# Fitting an antibody to an archaeal DUF1653 protein

A tryptophan on a loop is the most distinctive residue of the binding site on this target, an archaeal DUF1653 domain-containing protein. The site also includes several strands and a tail rich in proline and glycine. The binder is an antibody Fv, with heavy and light chains each numbered sequentially.

Target sequence: MEEIKRGIYRDYKGALYMVICVAKYSENLEELVVYKATIGDWNIWAKPKCKFLEEIAVNGKKVPRYKYDGPIPGSR

Starting binder: VH: QVQLVQSGSELKKPGASVKVSCKASEYTFTDESMNWVKQAPGQGFEWMGWINTESGNPTYAQGFTGRFVFSLDTSVSTAYLQISSLKAEDTATYYCANMVLYAFAYWGQGTTVTVSS VL: DVVMTQTPPSLPVNPGEPASISCRSSQSLTDILGDTYLHWYLQKPGQSPQLLIYKASNGFSGVPDRFSGSGSGTDFTLKISWVEAEDVGVYFCSQSMQFPYTFGGGTKLEIK

The predicted pose of the binder on its target:
């Protein structure tokens, strides 16, 4: 299972998301990626780690649903 | 210590273009994103966005998605801000900046672009 | 956008006296892990900004101890325990929790 890097991710449409942390769901210990949209959305979301890391079909090609685009600016 | 050295100030006519450079030293250029910040005369700061120095992918704040282009030349550790179709409202001092610990820790000296007829 | 409101806009102070600058955000700058993304800068006349305080209360390298920051959530304060002539300039707060990153309107500190 790939380790989730904190930072900026892009979906195939170019939308940006900021991964804040990985949490455990207390009911079943499933790992959830906690993230938010970086522009125009102030909600904080959670998605199962396997769904965050999955590949999707776009124009007949499999691409990552979210592609890592580097650390959150200034996180170092 | 991180150093960001910007190109010299420019006087331009409306409709022209300008390209501001920001040369980085004393750190690995691709380890940190480069941010651009605008300060209009007598006003506060407006963050314009950043460019990922490893991938080259720019991100622009709303209001800077049209005539503004961020670019890089990693061989000389330099980031660029290009502004096309200059308007009087583009008159400002433009800073490049690195963020450390989520703050703008290091700033270039600023490049003043004056747009007048 | 997160609106950053600074008060006062102008602050005349005698040398050796304390100064206090307020910054208020339209939304909380404290995340679910307790980290606060509020920062303070000084722009001296004719210079680029310099970082003073990061994450509300941490002094940046080389910044004198007379500068201190406090606050959480939406209300923040920068204090100068005694003002020196070299402290003249415009002070800005900023937030880096939400895109777009935004700055306060500034507080001009002047020597009386």
């Amino acid at each position: 299972m790939e380790e989730i890097k904190r930072g900026i991710y892009r979906d195939y449409k170019g939308a940006l998301y900021m991964v804040i942390c990985v949490a455990k769901y207390s009911e079943n210990l499933e790992e959830l990626v906690v993230y938010k949209a970086t522009i125009g959305d102030w909600n904080i979301w959670a998605k199962p780690k396997c769904k965050f890391l999955e590949e999707i079909a776009v124009n007949g090609k499999k691409v990552p649903r979210y592609k890592y685009d580097g650390p959150i600016p200034g996180s170092r | 210590q991180v150093q960001l050295v910007q190109s010299g100030s420019e006087l331009k006519k409306p409709g022209a273009s300008v390209k501001v450079s920001c040369k980085a030293s004393e750190y690995t250029f691709t380890d940190e994103s480069m941010n651009w910040v605008k300060q209009a005369p007598g006003q506060g700061f407006e963050w314009m966005g950043w460019i990922n120095t490893e991938s080259g992918n720019p991100t622009y704040a709303q209001g800077f998605t049209g005539r503004f282009v961020f670019s890089l030349d990693t061989s000389v550790s330099t980031a660029y801000l290009q502004i096309s179709s200059l308007k009087a409202e583009d008159t400002a001092t433009y800073y490049c900046a690195n963020m450390v610990l989520y703050a703008f820790a290091y700033w270039g000296q600023g490049t003043t672009v004056t747009v007048s007829s | 956008d997160v609106v950053m409101t600074q008060t006062p806009p102008s602050l005349p102070v005698n040398p050796g006296e304390p100064a206090s600058i307020s910054c208020r955000s339209s939304q909380s700058l404290t995340d679910i892990l307790g980290d606060t993304y509020l920062h303070w800068y000084l722009q001296k006349p004719g210079q680029s900004p310099q970082l003073l305080i990061y994450k509300a209360s941490n002094g940046f390298s080389g910044v004198p101890d007379r500068f201190s920051g406090s606050g959480s959530g939406t209300d923040f304060t920068l204090k100068i325990s005694w003002v020196e002539a070299e402290d003249v300039g415009v002070y800005f707060c900023s937030q880096s929790m939400q895109f777009p990153y935004t700055f306060g309107g500034g507080t001009k500190l002047e020597i009386k």

Structures and outcomes alike are computed, not measured, with each effect judged from a predicted interface. Every mutant is made from, and compared with, the template: the best design so far.

## Light glutamine 27 to tryptophan

This swap in CDR-L1 is predicted to be beneficial, and the mutant becomes the template. Light Gln27 already rests against target Trp42, and tryptophan keeps that partner. Its broad indole ring probably covers the target's aromatic side chain better than a polar amide can.

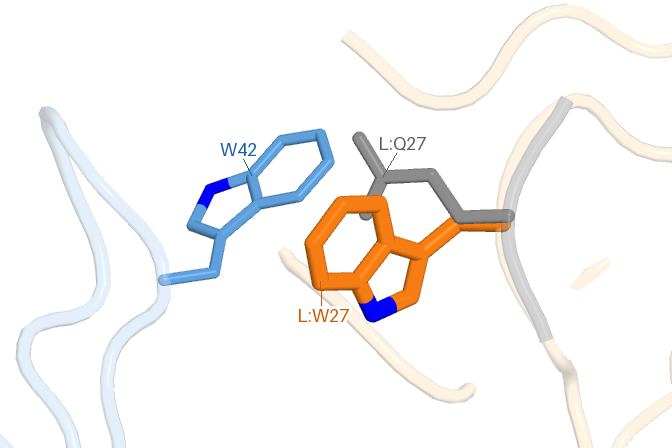
Light glutamine 27 to tryptophan beside target Trp42, with the old side chain gray, the new one orange and the target blue. Dashes in these pictures mark polar contacts in a single prediction; a bond that most other predictions lack is treated as absent in the text.

## Heavy tryptophan 50 to tyrosine

The predicted effect of this CDR-H2 swap is positive, so it is carried forward. Both rings lie against target Pro73, a common pairing of aromatic and proline. Heavy Tyr102 meanwhile stops packing against target Gly74. The smaller ring may fit better, although the contacts do not show why.

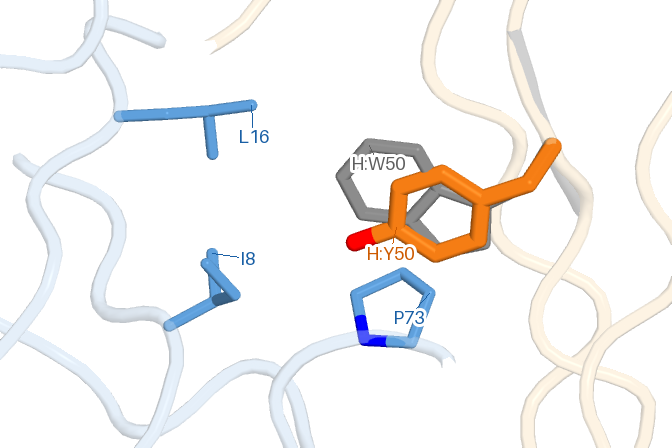
Heavy tryptophan 50 to tyrosine, with target Ile8, Leu16 and Pro73.

## Light tryptophan 27 to glutamine and tyrosine 101 to phenylalanine

The mutant scores below the template and is set aside. Light Gln27 still meets target Trp42. In CDR-L3, Phe101 packs against target Pro73, which the tyrosine only grazed, and heavy Tyr102 regains its packing on target Gly74. Giving up the favorable tryptophan may explain the decline, but the phenylalanine's share is unknown.

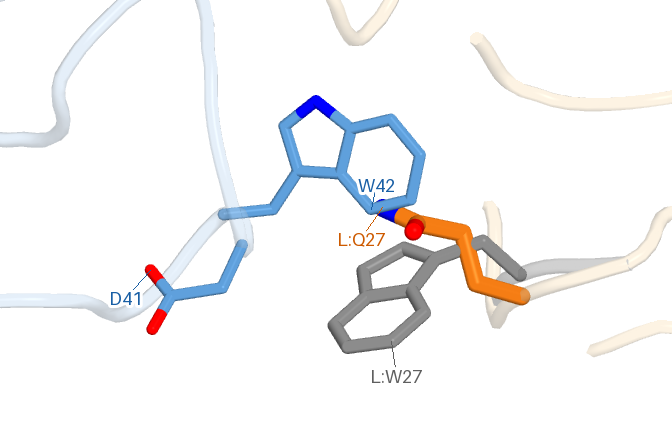
Light tryptophan 27 to glutamine, with target Asp41 and Trp42.

## Heavy asparagine 35 to methionine and tyrosine 50 to glutamate

Together these swaps are predicted to be strongly deleterious. In the template, heavy Asn35 of CDR-H1 brushes target Pro73 while Tyr50 presses against it. The mutant has no reliable binding pose, so its contacts are unknown. A carboxylate seems a poor partner for proline's nonpolar ring, though the methionine could also be responsible.

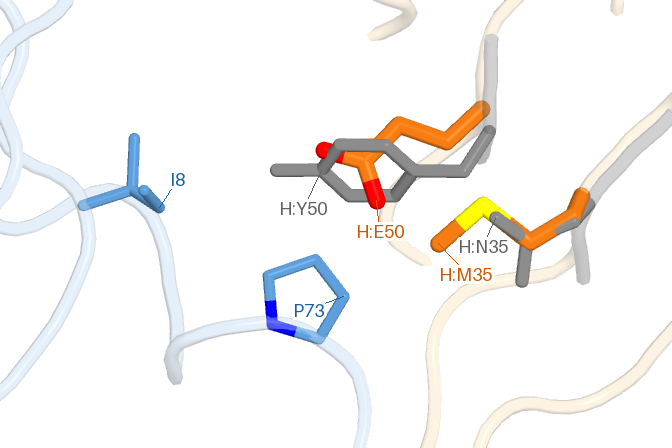
Heavy tyrosine 50 to glutamate and asparagine 35 to methionine, with target Ile8 and Pro73.

## Heavy tyrosine 50 to arginine and tyrosine 102 to glutamine, light leucine 33 to valine

This combination scores far below the template and cannot be placed confidently on the target. It removes the ring on target Pro73 and the CDR-H3 ring on target Ile72 and Ser75. It also shortens light Leu33, which skims target Arg6 and Ile20. Losing aromatic packing along the tail is a plausible cause, but no single swap can be blamed.

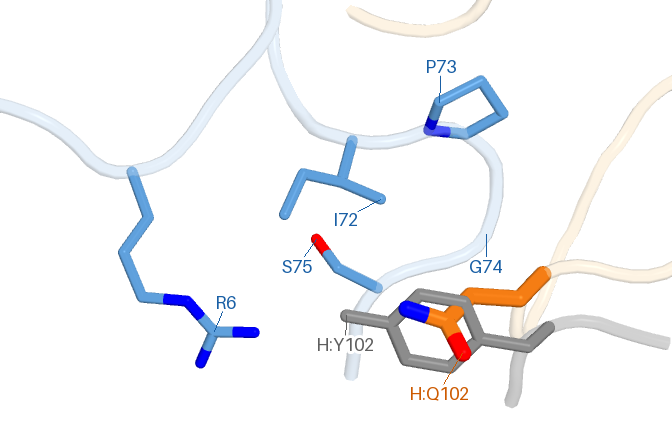
Heavy tyrosine 102 to glutamine, with target Arg6, Ile72, Pro73, Gly74 and Ser75.

## Heavy serine 55 to asparagine and leucine 101 to glutamate

The pair is predicted to stabilize the complex, and both swaps join the template. In CDR-H2, Ser55 has no persistent partner, whereas the longer Asn55 hydrogen-bonds to the backbone of target Asp69. In CDR-H3, Glu101 keeps leucine's backbone-to-backbone bond with target Gly74. Light Gln98 loses its packing against target Lys36. The new bond is an attractive explanation, although the swaps are not separated here.

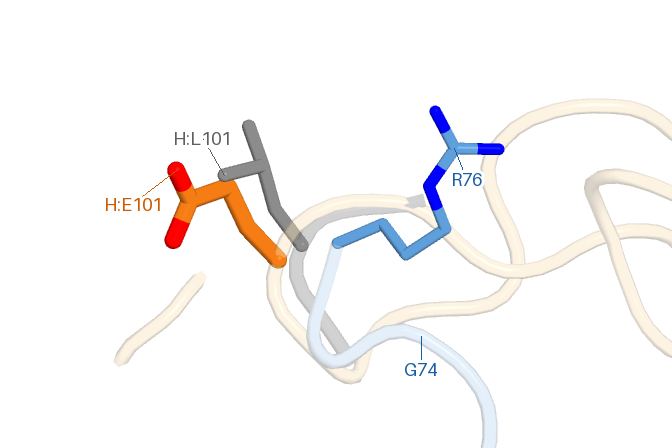
Heavy leucine 101 to glutamate, with target Gly74 and Arg76.

## Heavy aspartate 31 to tyrosine and glutamate 101 to aspartate

These swaps are predicted to be neutral, leaving the template unchanged. In CDR-H1, Tyr31 keeps aspartate's backbone hydrogen bond to target Arg76 and adds packing against it. Heavy Asp101 preserves the backbone bond to target Gly74, and light Ile32 picks up target Ile44. Extra contacts do not necessarily improve a prediction.

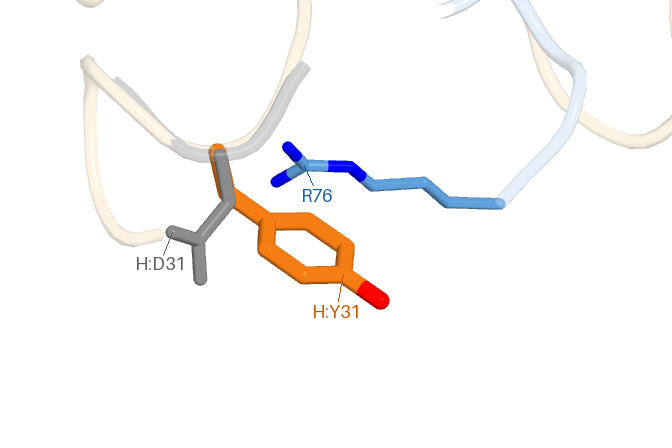
Heavy aspartate 31 to tyrosine, with target Arg76.

## Heavy tyrosine 50 to lysine

The predicted effect is large and negative. A flexible, charged chain replaces the ring against target Pro73, and no dependable pose emerges. Here the swap at position 50 acts alone. Read alongside the glutamate and arginine mutants, it suggests that this spot needs an aromatic surface and tolerates charge poorly.

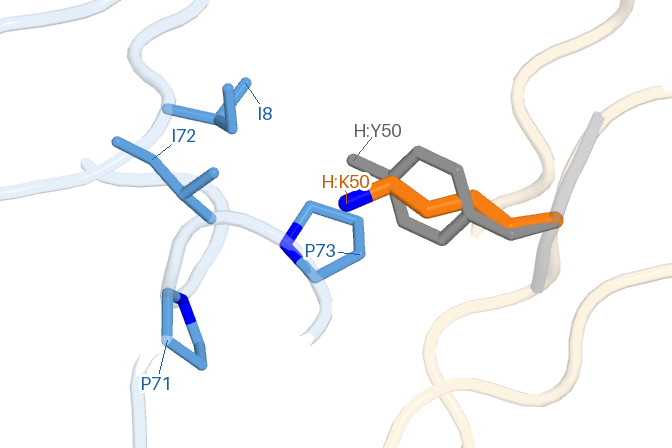
Heavy tyrosine 50 to lysine, laid onto the template's pose, with target Ile8, Pro71, Ile72 and Pro73.

## Heavy aspartate 31 to tyrosine

On its own, this swap scores level with the template and is not kept. The backbone hydrogen bond to target Arg76 gives way to a glancing contact. That bond, at the very end of the target chain, apparently contributes little.

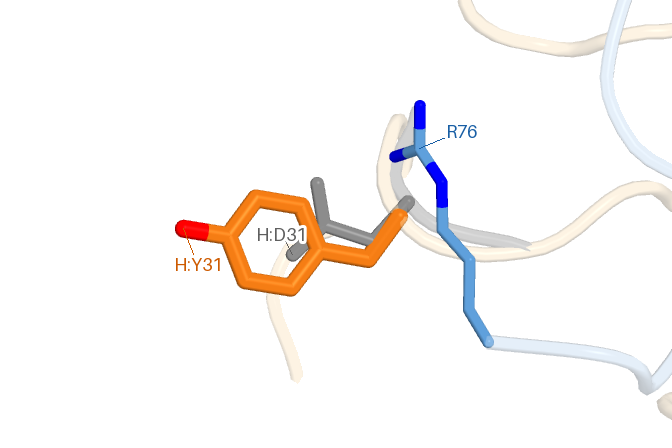
Heavy aspartate 31 to tyrosine, beside target Arg76.

## Heavy aspartate 31 to isoleucine, light isoleucine 32 to valine and tyrosine 101 to histidine

These swaps are predicted to destabilize the complex greatly. Heavy Ile31 packs against target Arg76 in place of the hydrogen bond. In CDR-L1, the shorter Val32 only grazes target Ile20, against which isoleucine sat firmly, and light His101 loses tyrosine's faint contact with the tail.

Light Gln98 also gives up its bonds to the backbone of target Ala37 and Thr38. New contacts elsewhere with target Gly74 and Thr38 do not compensate. Since position 31 tolerates tyrosine, the light swaps are the likelier cause, though this remains an inference.

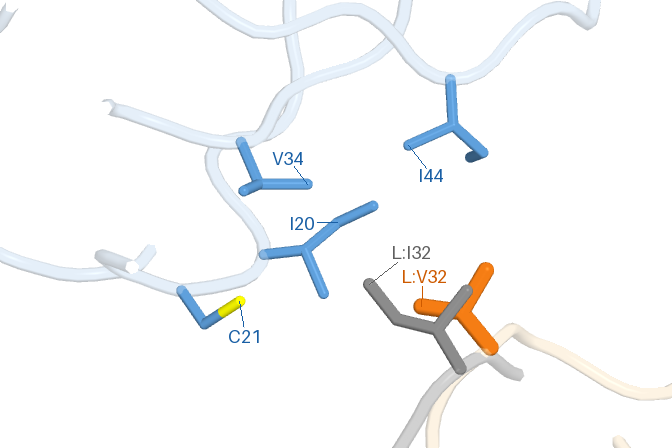
Light isoleucine 32 to valine, with target Ile20, Cys21, Val34 and Ile44.

## Heavy glutamate 32 to aspartate, asparagine 52 to tyrosine and proline 58 to valine

The mutant scores above the template and replaces it. In CDR-H2, Asn52 bonded to the backbone of target Asp69. Tyr52 instead lies across Asp69, Gly70 and Pro71 and bonds to the Pro71 backbone; glycine's lack of a side chain may let the ring approach closely. Heavy Val58, which has the backbone NH that proline lacks, makes a backbone hydrogen bond to target Arg10. Heavy Asp32 remains peripheral.

Elsewhere, heavy Asn57 gains a bond to the Asp69 backbone, light Gln98 and Phe99 gain packing on target Thr38 and Leu16, respectively, and heavy Asp31 releases Arg76. The credit belongs to the swaps as a group.

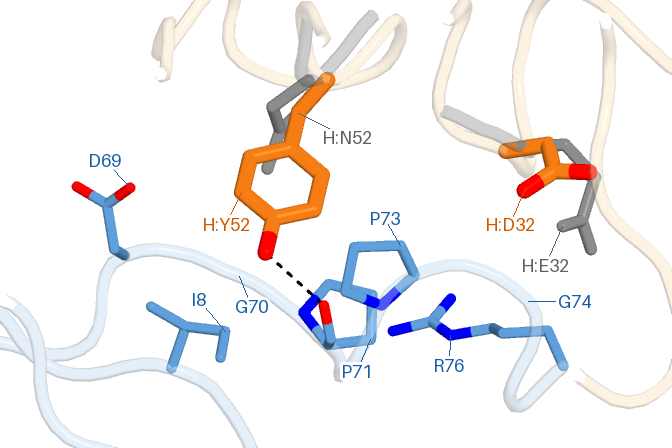
Heavy asparagine 52 to tyrosine and glutamate 32 to aspartate, with target Asp69, Gly70, Pro71, Gly74 and Arg76.

## Heavy methionine 99 to tryptophan

This CDR-H3 swap is predicted to be highly deleterious. Methionine packs against target Pro73, while tryptophan spreads over Pro71, Ile72 and Pro73, and the pose shifts. The light chain gains some packing, but heavy Tyr52, Asn55 and Asn57 lose their bonds to the target backbone. The bulky ring seems to pry CDR-H2 out of position.

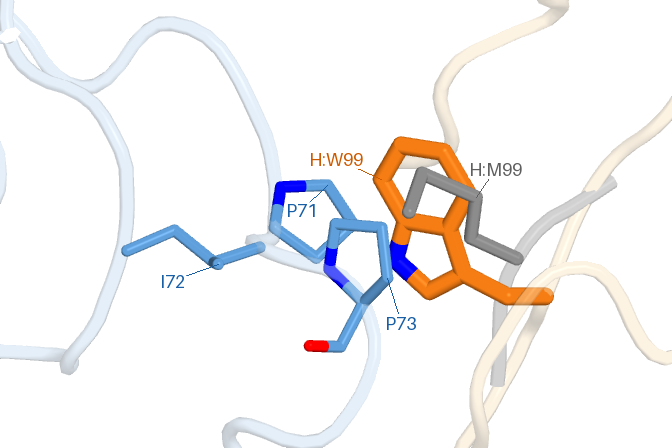
Heavy methionine 99 to tryptophan, with the old binder laid onto the new pose and target Pro71, Ile72 and Pro73 drawn.

## Heavy tyrosine 50 to tryptophan and tyrosine 52 to asparagine

Restoring these starting residues has a large negative predicted effect. Heavy Trp50 still meets target Pro73, but Asn52 hardly reaches the stretch from Asp69 to Pro71. Heavy Asn57 loses its bond to the Asp69 backbone, and light Gln98 loses its hold on target Thr38. Despite new packing elsewhere, the prediction favors the tyrosines as a pair.

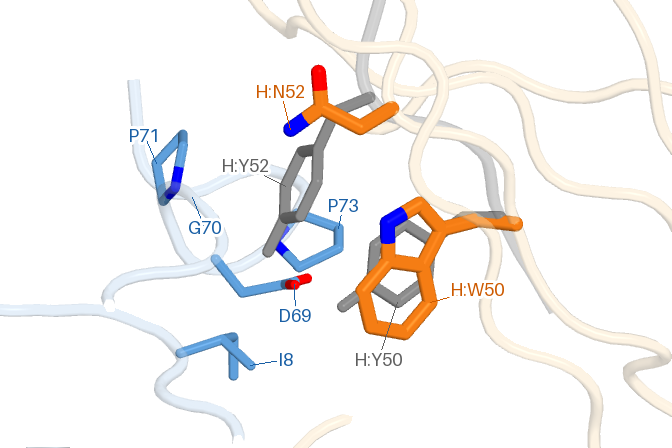
Heavy tyrosine 52 to asparagine and tyrosine 50 to tryptophan, with target Ile8, Asp69, Gly70, Pro71 and Pro73.

## Heavy tyrosine 52 to asparagine and asparagine 55 to serine, light tryptophan 27 to glutamine

This mutant scores below the template. Heavy Asn52 and Ser55 make only faint contact around target Asp69, and Asn57 again loses its backbone bond there. Light Gln27 both packs against and hydrogen-bonds to target Trp42. The loosened grip of CDR-H2 and the lost indole could each contribute.

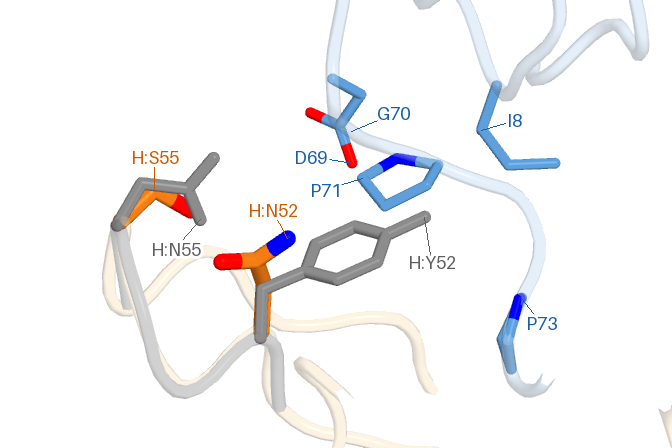
Heavy tyrosine 52 to asparagine and asparagine 55 to serine, with target Ile8, Asp69, Gly70, Pro71 and Pro73.

## Heavy valine 100 to arginine and glutamate 101 to aspartate

The predicted effect of these CDR-H3 swaps is negligible, and neither is kept. Like valine, Arg100 only skims target Gly74, and it also brushes Arg76. Heavy Asp101 retains the bond to Gly74, as do leucine and glutamate, consistent with a contact between backbones.

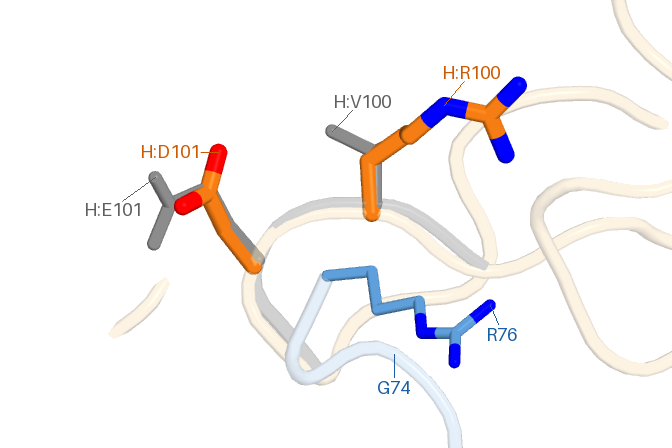
Heavy glutamate 101 to aspartate and valine 100 to arginine, with target Gly74 and Arg76.

## Heavy valine 100 to glutamine

The swap is predicted to be neutral, so the template stands. Glutamine makes the same slight contact with target Gly74 as valine. Nonpolar, polar and charged side chains all appear acceptable here, probably because they scarcely engage the target.

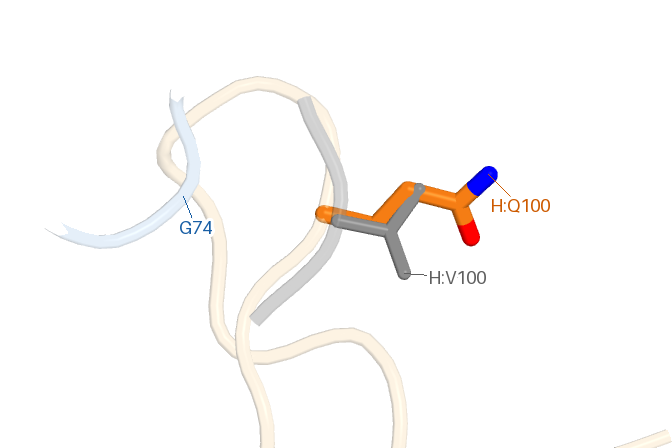
Heavy valine 100 to glutamine, with target Gly74.

## Heavy asparagine 55 to arginine

This mutant scores about the same as the template and is not adopted. Arginine keeps the bond to the backbone of target Asp69 and adds packing along Tyr68, Asp69 and Gly70. Light Gln98 and Phe99 lose their packing on target Thr38 and Leu16, which may offset the gain.

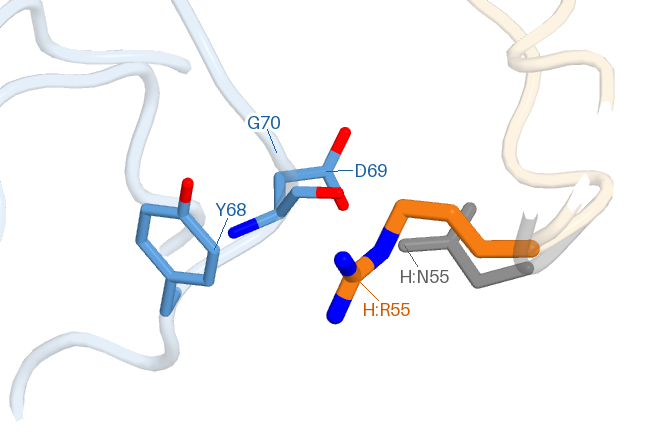
Heavy asparagine 55 to arginine, with target Tyr68, Asp69 and Gly70.

## The resulting design

The best design is the template that gained heavy Asp32, Tyr52 and Val58, on top of heavy Tyr50, Asn55 and Glu101 and light Trp27. It scores far above the starting binder, and its interface is predicted with confidence.

Final binder: VH: QVQLVQSGSELKKPGASVKVSCKASEYTFTDDSMNWVKQAPGQGFEWMGYIYTENGNVTYAQGFTGRFVFSLDTSVSTAYLQISSLKAEDTATYYCANMVEYAFAYWGQGTTVTVSS VL: DVVMTQTPPSLPVNPGEPASISCRSSWSLTDILGDTYLHWYLQKPGQSPQLLIYKASNGFSGVPDRFSGSGSGTDFTLKISWVEAEDVGVYFCSQSMQFPYTFGGGTKLEIK

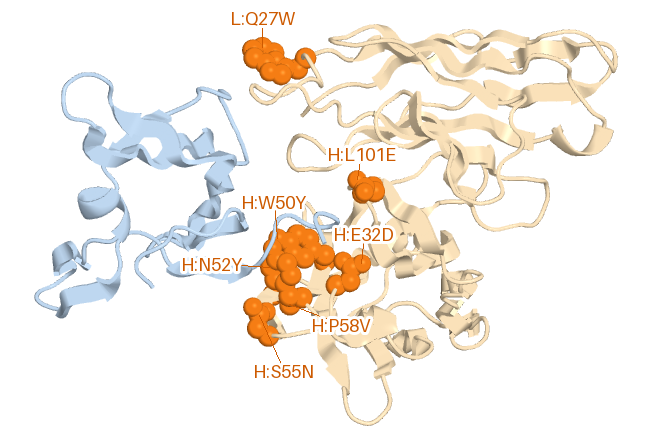
The whole final complex, with the target pale blue, the binder pale orange and side chains that differ from the start as orange spheres.

## What this target wants

The predictions favor aromatic cover for the target's tail: heavy Tyr50 on Pro73, Tyr52 along Asp69 to Pro71, and Tyr102 against Ile72 and Ser75. The evidence is firmest for Tyr50, since the other two change only alongside other swaps. Heavy Asn57 and a hydrogen-bond donor at 55, either asparagine or arginine, engage the backbone of target Asp69.

On the light chain, the predictions favor Trp27 against target Trp42. The best design also keeps nonpolar Ile32 and Leu33 on target Ile20, Phe99 on Leu16 and Thr38, and polar Gln98 bonded along Lys36 to Thr38, though none of these is tested alone.

Heavy positions 100 and 101 appear tolerant, and position 31 accepts tyrosine. The predictions argue most clearly against a charged side chain at heavy 50 and against the bulk of tryptophan in place of heavy Met99.